The target is a TusA-related sulfurtransferase from Gammaproteobacteria.

Target sequence: MQHTPTETEITELLDASGLSCPLPLLKAKQALSQMAPGEVLKVIATDAGSVRDFRVYVDNSDHEMVDSFTEGECYIHIIRRGKVMQKGSKSLNA

Starting minibinder: SSSSSVEELIEKLIEKIREIIKSADPGDEEEVYAKIIQLIIKAVDEVPDDDTEELYRVIQKPMKAVRKILKK

Backbone model:
């Protein structure tokens, strides 16, 4: 099997199904800002564009993409909240 | 609606998006999109919690325009 879900405990769940990009990302960003560093957000999206959105966002942040996969018609994104405080977050070029 | 501050935020956001698109080189679609997403993320931080649902709804049209300009 090429894909095996991680054993990471999910702290928060965001159901962004039915939302068009970039809304799944924007709602996930808001949820992450309210979480403690190290906590894990599971995002359920149905717009394929969310894959690019989340990759771009996480790559330009201190967050970790723990896993990203498809399940049925859903795109699942498992993101660990980074250690940097949301106020005063690092710039994109850092 | 009584949300005139949200309208001002949207207009300012659209102007910044236009500037990014104007300065973009052909073939930089992914980088341009990433910059626009970061602008929207920052704008969401400036909106009161009561207005976030409205902001999410109204940004859909600008984002569709961005995709058309960038040809995806």
């Amino acid at each position: 099997m090429q894909h095996t879900p991680t054993e990471t405990e999910i702290t928060e769940l965001l159901d962004a199904s039915g939302l068009s990009c970039p809304l799944p990302l924007l709602k996930a960003k808001q949820a992450l800002s309210q979480m403690a560093p190290g906590e894990v957000l599971k995002v359920i999206a149905t717009d394929a564009g969310s894959v690019r959105d989340f990759r771009v966002y996480v790559d330009n942040s201190d967050h970790e993409m723990v896993d990203s996969f498809t399940e049925g018609e859903c795109y699942i994104h498992i993101i660990r909240r980074g250690k940097v405080m949301q106020k005063g977050s690092k710039s994109l070029n850092a | 609606s009584s949300s005139s501050s949200v309208e001002e935020l949207i207009e300012k956001l659209i102007e910044k998006i236009r500037e990014i698109i104007k300065s973009a080189d052909p073939g930089d679609e992914e980088e341009v999109y990433a910059k626009i997403i970061q602008l929207i993320i920052k704008a969401v931080d400036e909106v009161p919690d009561d207005d976030t649902e409205e902001l999410y709804r109204v940004i859909q049209k600008p984002m569709k325009a961005v995709r058309k300009i960038l040809k995806k």

All structures and changes in binding described here come from computation, not measurement.

## Positions 4 and 44

What do S4E and V44Q do to the starting binder? Together they give a predicted gain and are carried into the next parent, the best design so far. Val44, on the binder's second helix, packed against the target's Leu26 and Gln30. Gln44 touches Leu26 and Lys29 and hydrogen-bonds to the Leu26 backbone, as the binder's Tyr56 now also does. Position 4 makes no steady contact, so these bonds are the likelier cause.

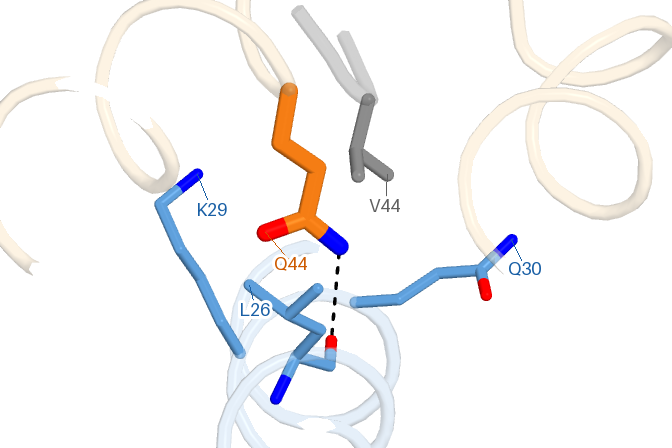
V44Q beside the target's Leu26, Lys29 and Gln30, with the old side chain gray, the new one orange and the target blue. The close-ups each come from a single predicted structure, whose polar contacts are dashed; a bond that most other predictions lack is treated as absent in the text.

## Positions 37 and 44

How does a mutant with I37L and Q44M fare? Predicted binding is about the same, so the parent stays. On the second helix, Ile37 only grazed the target's Pro22, Leu25 and Asp53, whereas Leu37 packs against all three and Val56. Met44 keeps its neighbors but loses glutamine's hydrogen bond. The two effects may cancel.

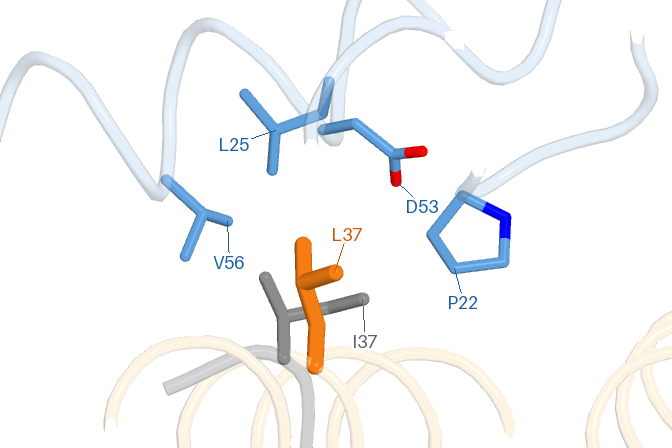
I37L with the target's Pro22, Leu25, Asp53 and Val56.

## Positions 30 and 59

What follows from E30W and I59K? The predicted loss is large, and no reliable complex emerges. In the parent, Glu30 brushes the target's Arg52, and Ile59, on the third helix, lightly touches Pro22, Leu23 and Leu26. Placing a charge against that nonpolar patch could be costly, as could swapping an acid for a bulky ring beside arginine.

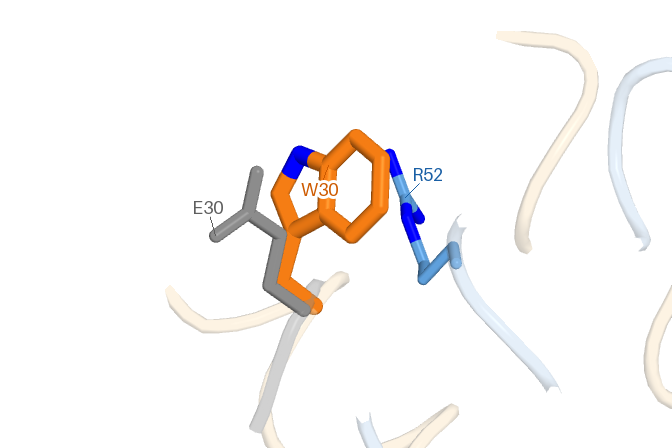
E30W near the target's Arg52, with the mutant laid onto the parent's pose.

## Positions 37, 52 and 56

What happens with I37L, T52M and Y56A? The predicted effect is roughly neutral, and none is kept. Tyr56, on the third helix, lay against the target's Leu23, Leu26 and Lys27 and made two hydrogen bonds; alanine reaches only Leu23. Met52 gives up threonine's bond to the target's Gln30 but adds packing on Leu26. That packing, a snugger Leu37 and a new bond from the binder's Asp49 to Gln30 may compensate.

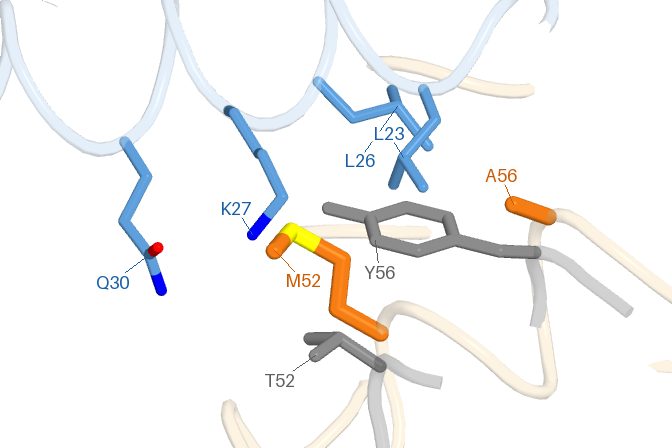
Y56A and T52M by the target's Leu23, Leu26, Lys27 and Gln30, with the old binder laid onto the new pose.

## Positions 30, 44 and 56

Where do E30K, Q44I and Y56W lead? This mutant is expected to be a much weaker binder, and its placement is uncertain. Lysine would bring a positive charge near the target's Arg52, isoleucine cannot make glutamine's bond to Leu26, and tryptophan lacks tyrosine's hydroxyl. Any of these could contribute.

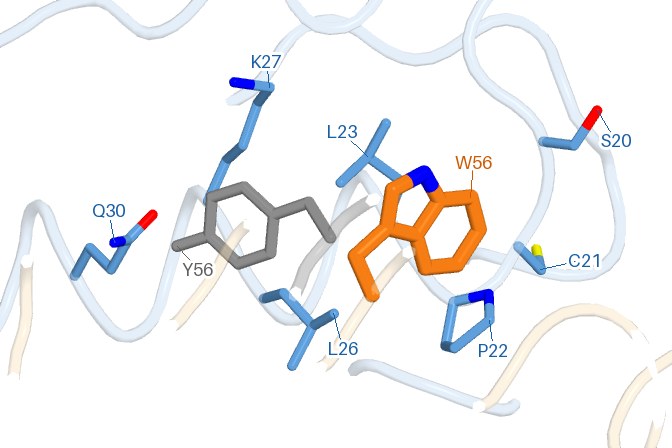
Y56W among the target's Leu23, Leu26, Lys27, Gln30 and nearby residues.

## Positions 30, 44 and 45

What is the effect of E30I, Q44L and D45Q? The set is computed to be strongly unfavorable, with no dependable binding arrangement. The parent's Asp45 forms a salt bridge with the target's Lys29, which neutral glutamine cannot reproduce. The other edits remove the acid near Arg52 and the side-chain bond to Leu26, so the blame cannot be apportioned.

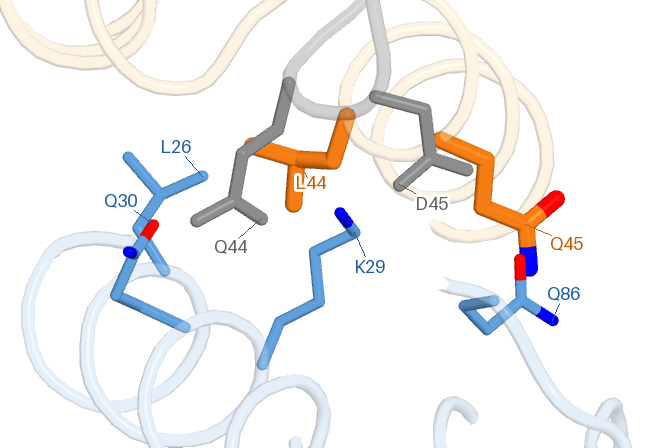
Q44L and D45Q with the target's Leu26, Lys29, Gln30 and Gln86.

## Positions 44 and 45

What about Q44I with D45K? The predicted effect is strongly negative, and the complex cannot be modelled with confidence. Lys45 would face the target's Lys29 with a like charge, while Ile44 forfeits the hydrogen bond. Losing two adjacent polar anchors plausibly explains the result.

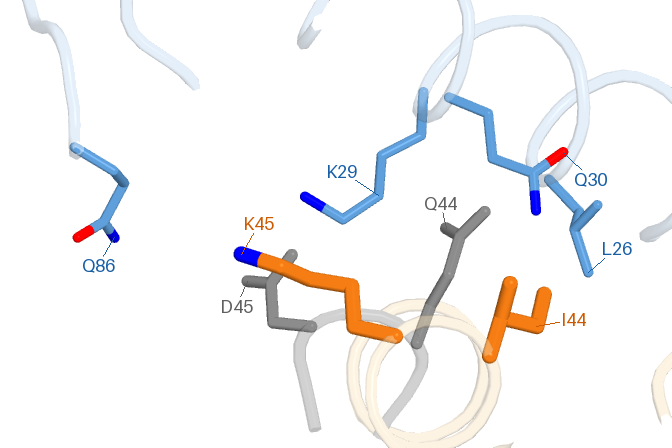
Q44I and D45K near the target's Leu26, Lys29, Gln30 and Gln86.

## Positions 37 and 38

How do I37L and Q38L perform together? The mutant is a better predicted binder and becomes the parent. Leu37 settles against the target's Leu25, Asp53 and Val56. Gln38 hardly reached Asn60, but Leu38 packs on both Asn60 and Val56. The leucines appear to cover more nonpolar surface, although neither is tested alone.

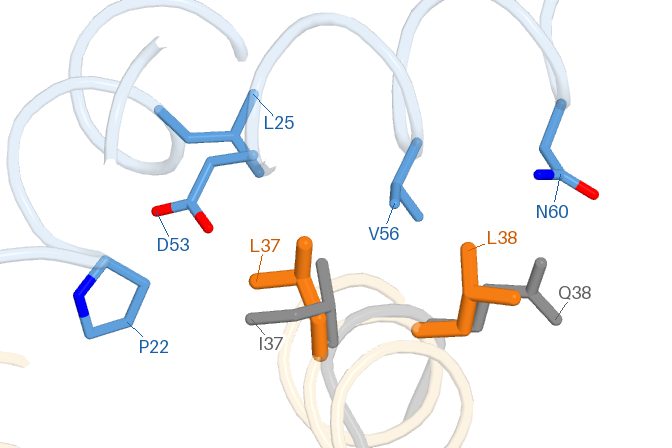
I37L and Q38L against the target's Pro22, Leu25, Asp53, Val56 and Asn60.

## Positions 33 and 41

What comes of Y33Q and I41V, both on the second helix? The result is a predicted loss. Tyr33 packed on the target's Arg52 and Asp53 and hydrogen-bonded to Asp53; glutamine packs and bonds only with Arg52. The shorter Val41 keeps Lys29 and Tyr57 but no longer reaches Leu25. The binder's Arg67 also trades its salt bridge with Asp47 for a bond to the Cys21 backbone. Thinner packing may be the cost.

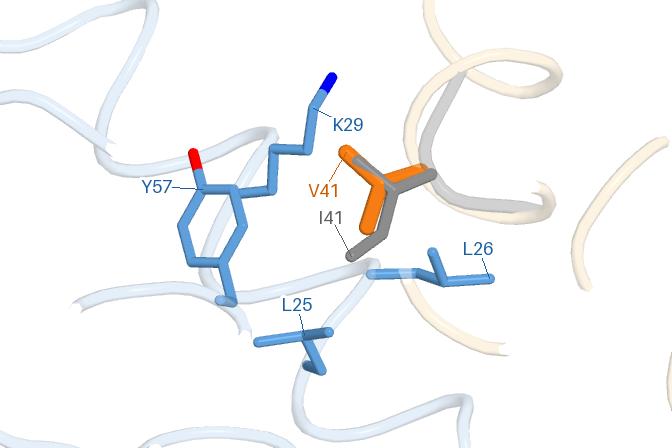
I41V with the target's Leu25, Leu26, Lys29 and Tyr57.

## Positions 30 and 53

How does the binder respond to E30R and E53S? The pair is computed to be unfavorable. In this parent, Glu30 forms a salt bridge with the target's Arg52, and Glu53 forms one with Lys27. Neither replacement holds a steady contact, and the binder's Arg67 loses its bridge to Asp47. Poorer charge pairing is the likely reason.

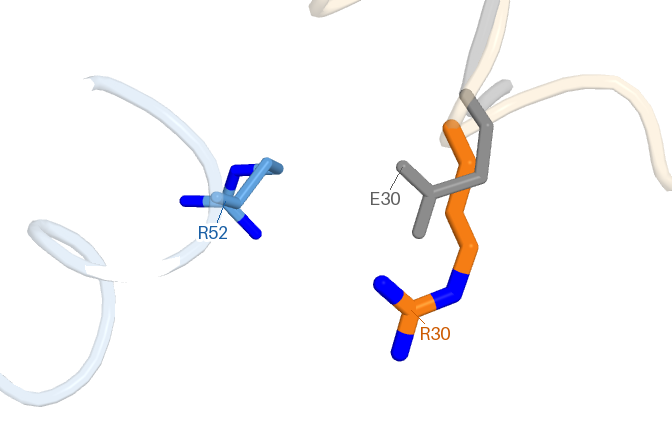
E30R beside the target's Arg52.

## Positions 41, 67 and 70

What do I41M, R67Y and L70E bring? The mutant is a poorer predicted binder. Met41 touches the same target residues as isoleucine. On the third helix, Tyr67 stays on the target's Cys21, replaces a salt bridge to Asp47 with a hydrogen bond to Asp53, and removes a like charge near Arg52. Glu70 loses leucine's faint touch on Arg52. These mixed changes offer no clear explanation.

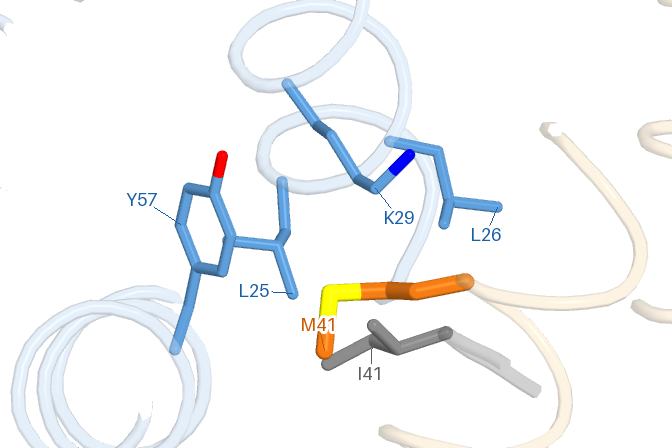
I41M among the target's Leu25, Leu26, Lys29 and Tyr57.

## Positions 37 and 53

What happens when L37F accompanies E53S? The predicted effect is negative. Phe37 adds the target's Pro22 to leucine's contacts, and binder positions 41 and 44 gain hydrogen bonds to Lys29. However, the binder's Ala34 leaves Val56, and the salt bridges to Lys27 and Asp47 disappear. The ring may nudge the helix, or the lost charge pairs may account for the decline.

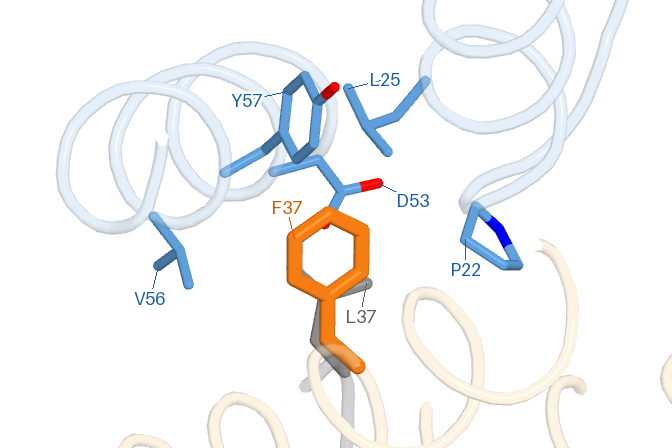
L37F with the target's Pro22, Leu25, Asp53, Val56 and Tyr57.

## Positions 37, 56 and 67

How do L37N, Y56L and R67F turn out? A far weaker binder is expected, with no trustworthy pose. Asparagine would put a polar group against the target's Leu25 and Val56, leucine cannot keep tyrosine's bond to Gln30, and phenylalanine cannot pair with Asp47. Since an earlier mutant tolerates alanine at 56, losing tyrosine need not be the cause.

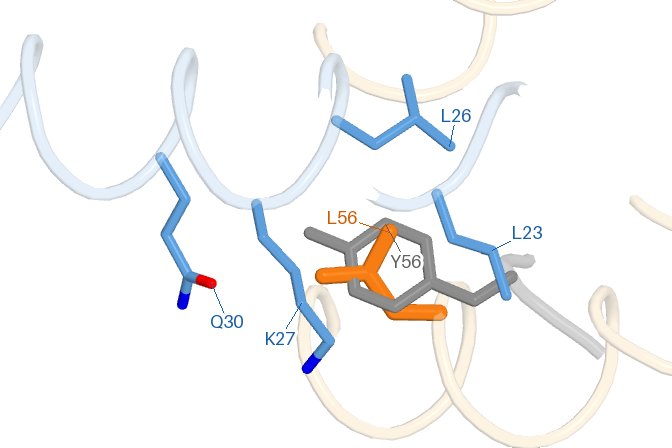
Y56L by the target's Leu23, Leu26, Lys27 and Gln30.

## Positions 5, 41 and 62

What results from S5E, I41L and P62V? They bring a large predicted gain, and all three enter the parent. Leu41 keeps isoleucine's packing on the target's Leu25 and Tyr57, and its backbone now hydrogen-bonds to Lys29. The binder's Ile59 also gains packing on Leu26. Positions 5 and 62 have no steady target contact, but removing proline may regularize the third helix, so leucine cannot take sole credit.

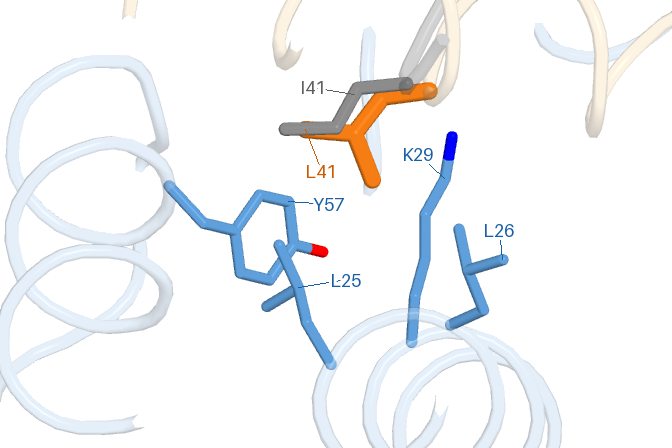
I41L against the target's Leu25, Leu26, Lys29 and Tyr57.

## Positions 40 and 44

What do I40V and Q44F change? Predicted binding falls sharply. Ile40 rested on the target's Leu26, which the shorter valine no longer steadily reaches. Phe44 packs there but cannot bond to its backbone, and the binder's Leu41 loses its bond to Lys29. New packing on the target's Lys29 and Lys87 apparently does not make up for this.

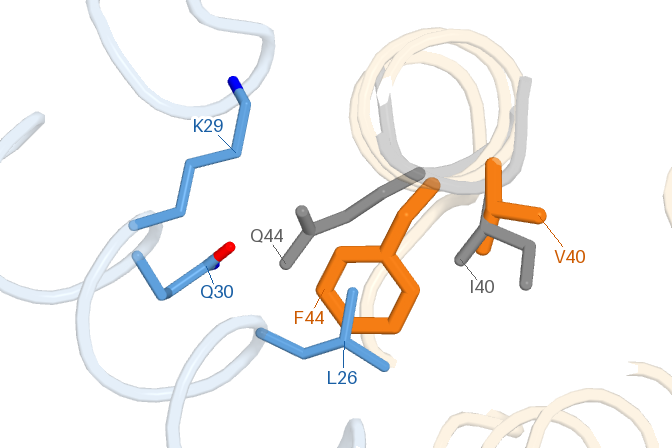
Q44F and I40V around the target's Leu26, Lys29 and Gln30.

## Positions 41 and 56

How does the pairing of L41R and Y56F fare? It is computed to be highly unfavorable, and the parent stands. Arg41 loses the target's Leu25 and brings a like charge close to Lys29. Phe56 packs broadly but lacks tyrosine's bond to Gln30, a partner the binder's Thr52 picks up. The binder shifts, and its positions 33, 34 and 37 each lose a contact. Repulsion at 41 is a plausible trigger.

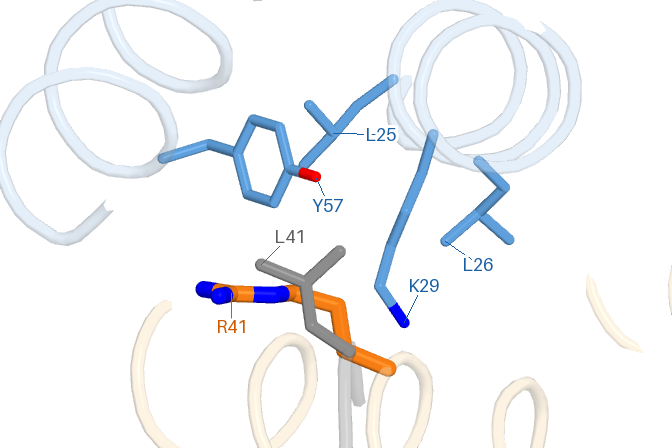
L41R with the target's Leu25, Leu26, Lys29 and Tyr57.

## The resulting design

The best design carries S4E, S5E, I37L, Q38L, I41L, V44Q and P62V. It is a far better predicted binder than the start, with a confidently modelled interface.

Final sequence: SSSEEVEELIEKLIEKIREIIKSADPGDEEEVYAKILLLILKAQDEVPDDDTEELYRVIQKVMKAVRKILKK

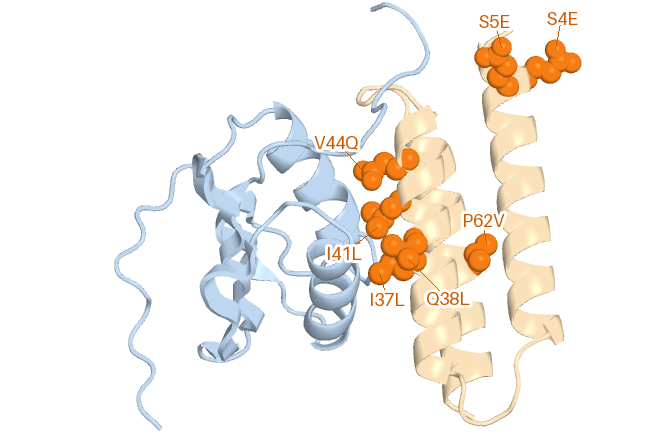
The final complex, with the target pale blue, the binder pale orange and side chains that differ from the start as orange spheres.

## What the target wants

The predictions favor a nonpolar center. Binder leucines at 37, 38 and 41 cover the target's Leu25, Val56, Tyr57 and Asn60, helped by Ala34. The binder's Ile40, Tyr56, Ile59, Gln60 and Met63 cover the patch of Pro22, Leu23 and Leu26.

Around that center, they favor matched polar partners: the binder's Gln44 for the target's Leu26 backbone, Tyr33 for Asp53, and acids at 30, 45 and possibly 53 for Arg52, Lys29 and Lys27. Tyr56 bonds to the target's Gln30, though it seems replaceable when neighbors compensate. Valine at binder position 62 may suit the helix better than proline.

The mutants with weaker predicted binding suggest avoiding positive charges at 30, 41, 45 and 59, shorter side chains at 40 and 41, a polar or aromatic residue at 37, and the loss of Gln44's hydrogen bond. Every mutant combines edits, so each preference remains an inference.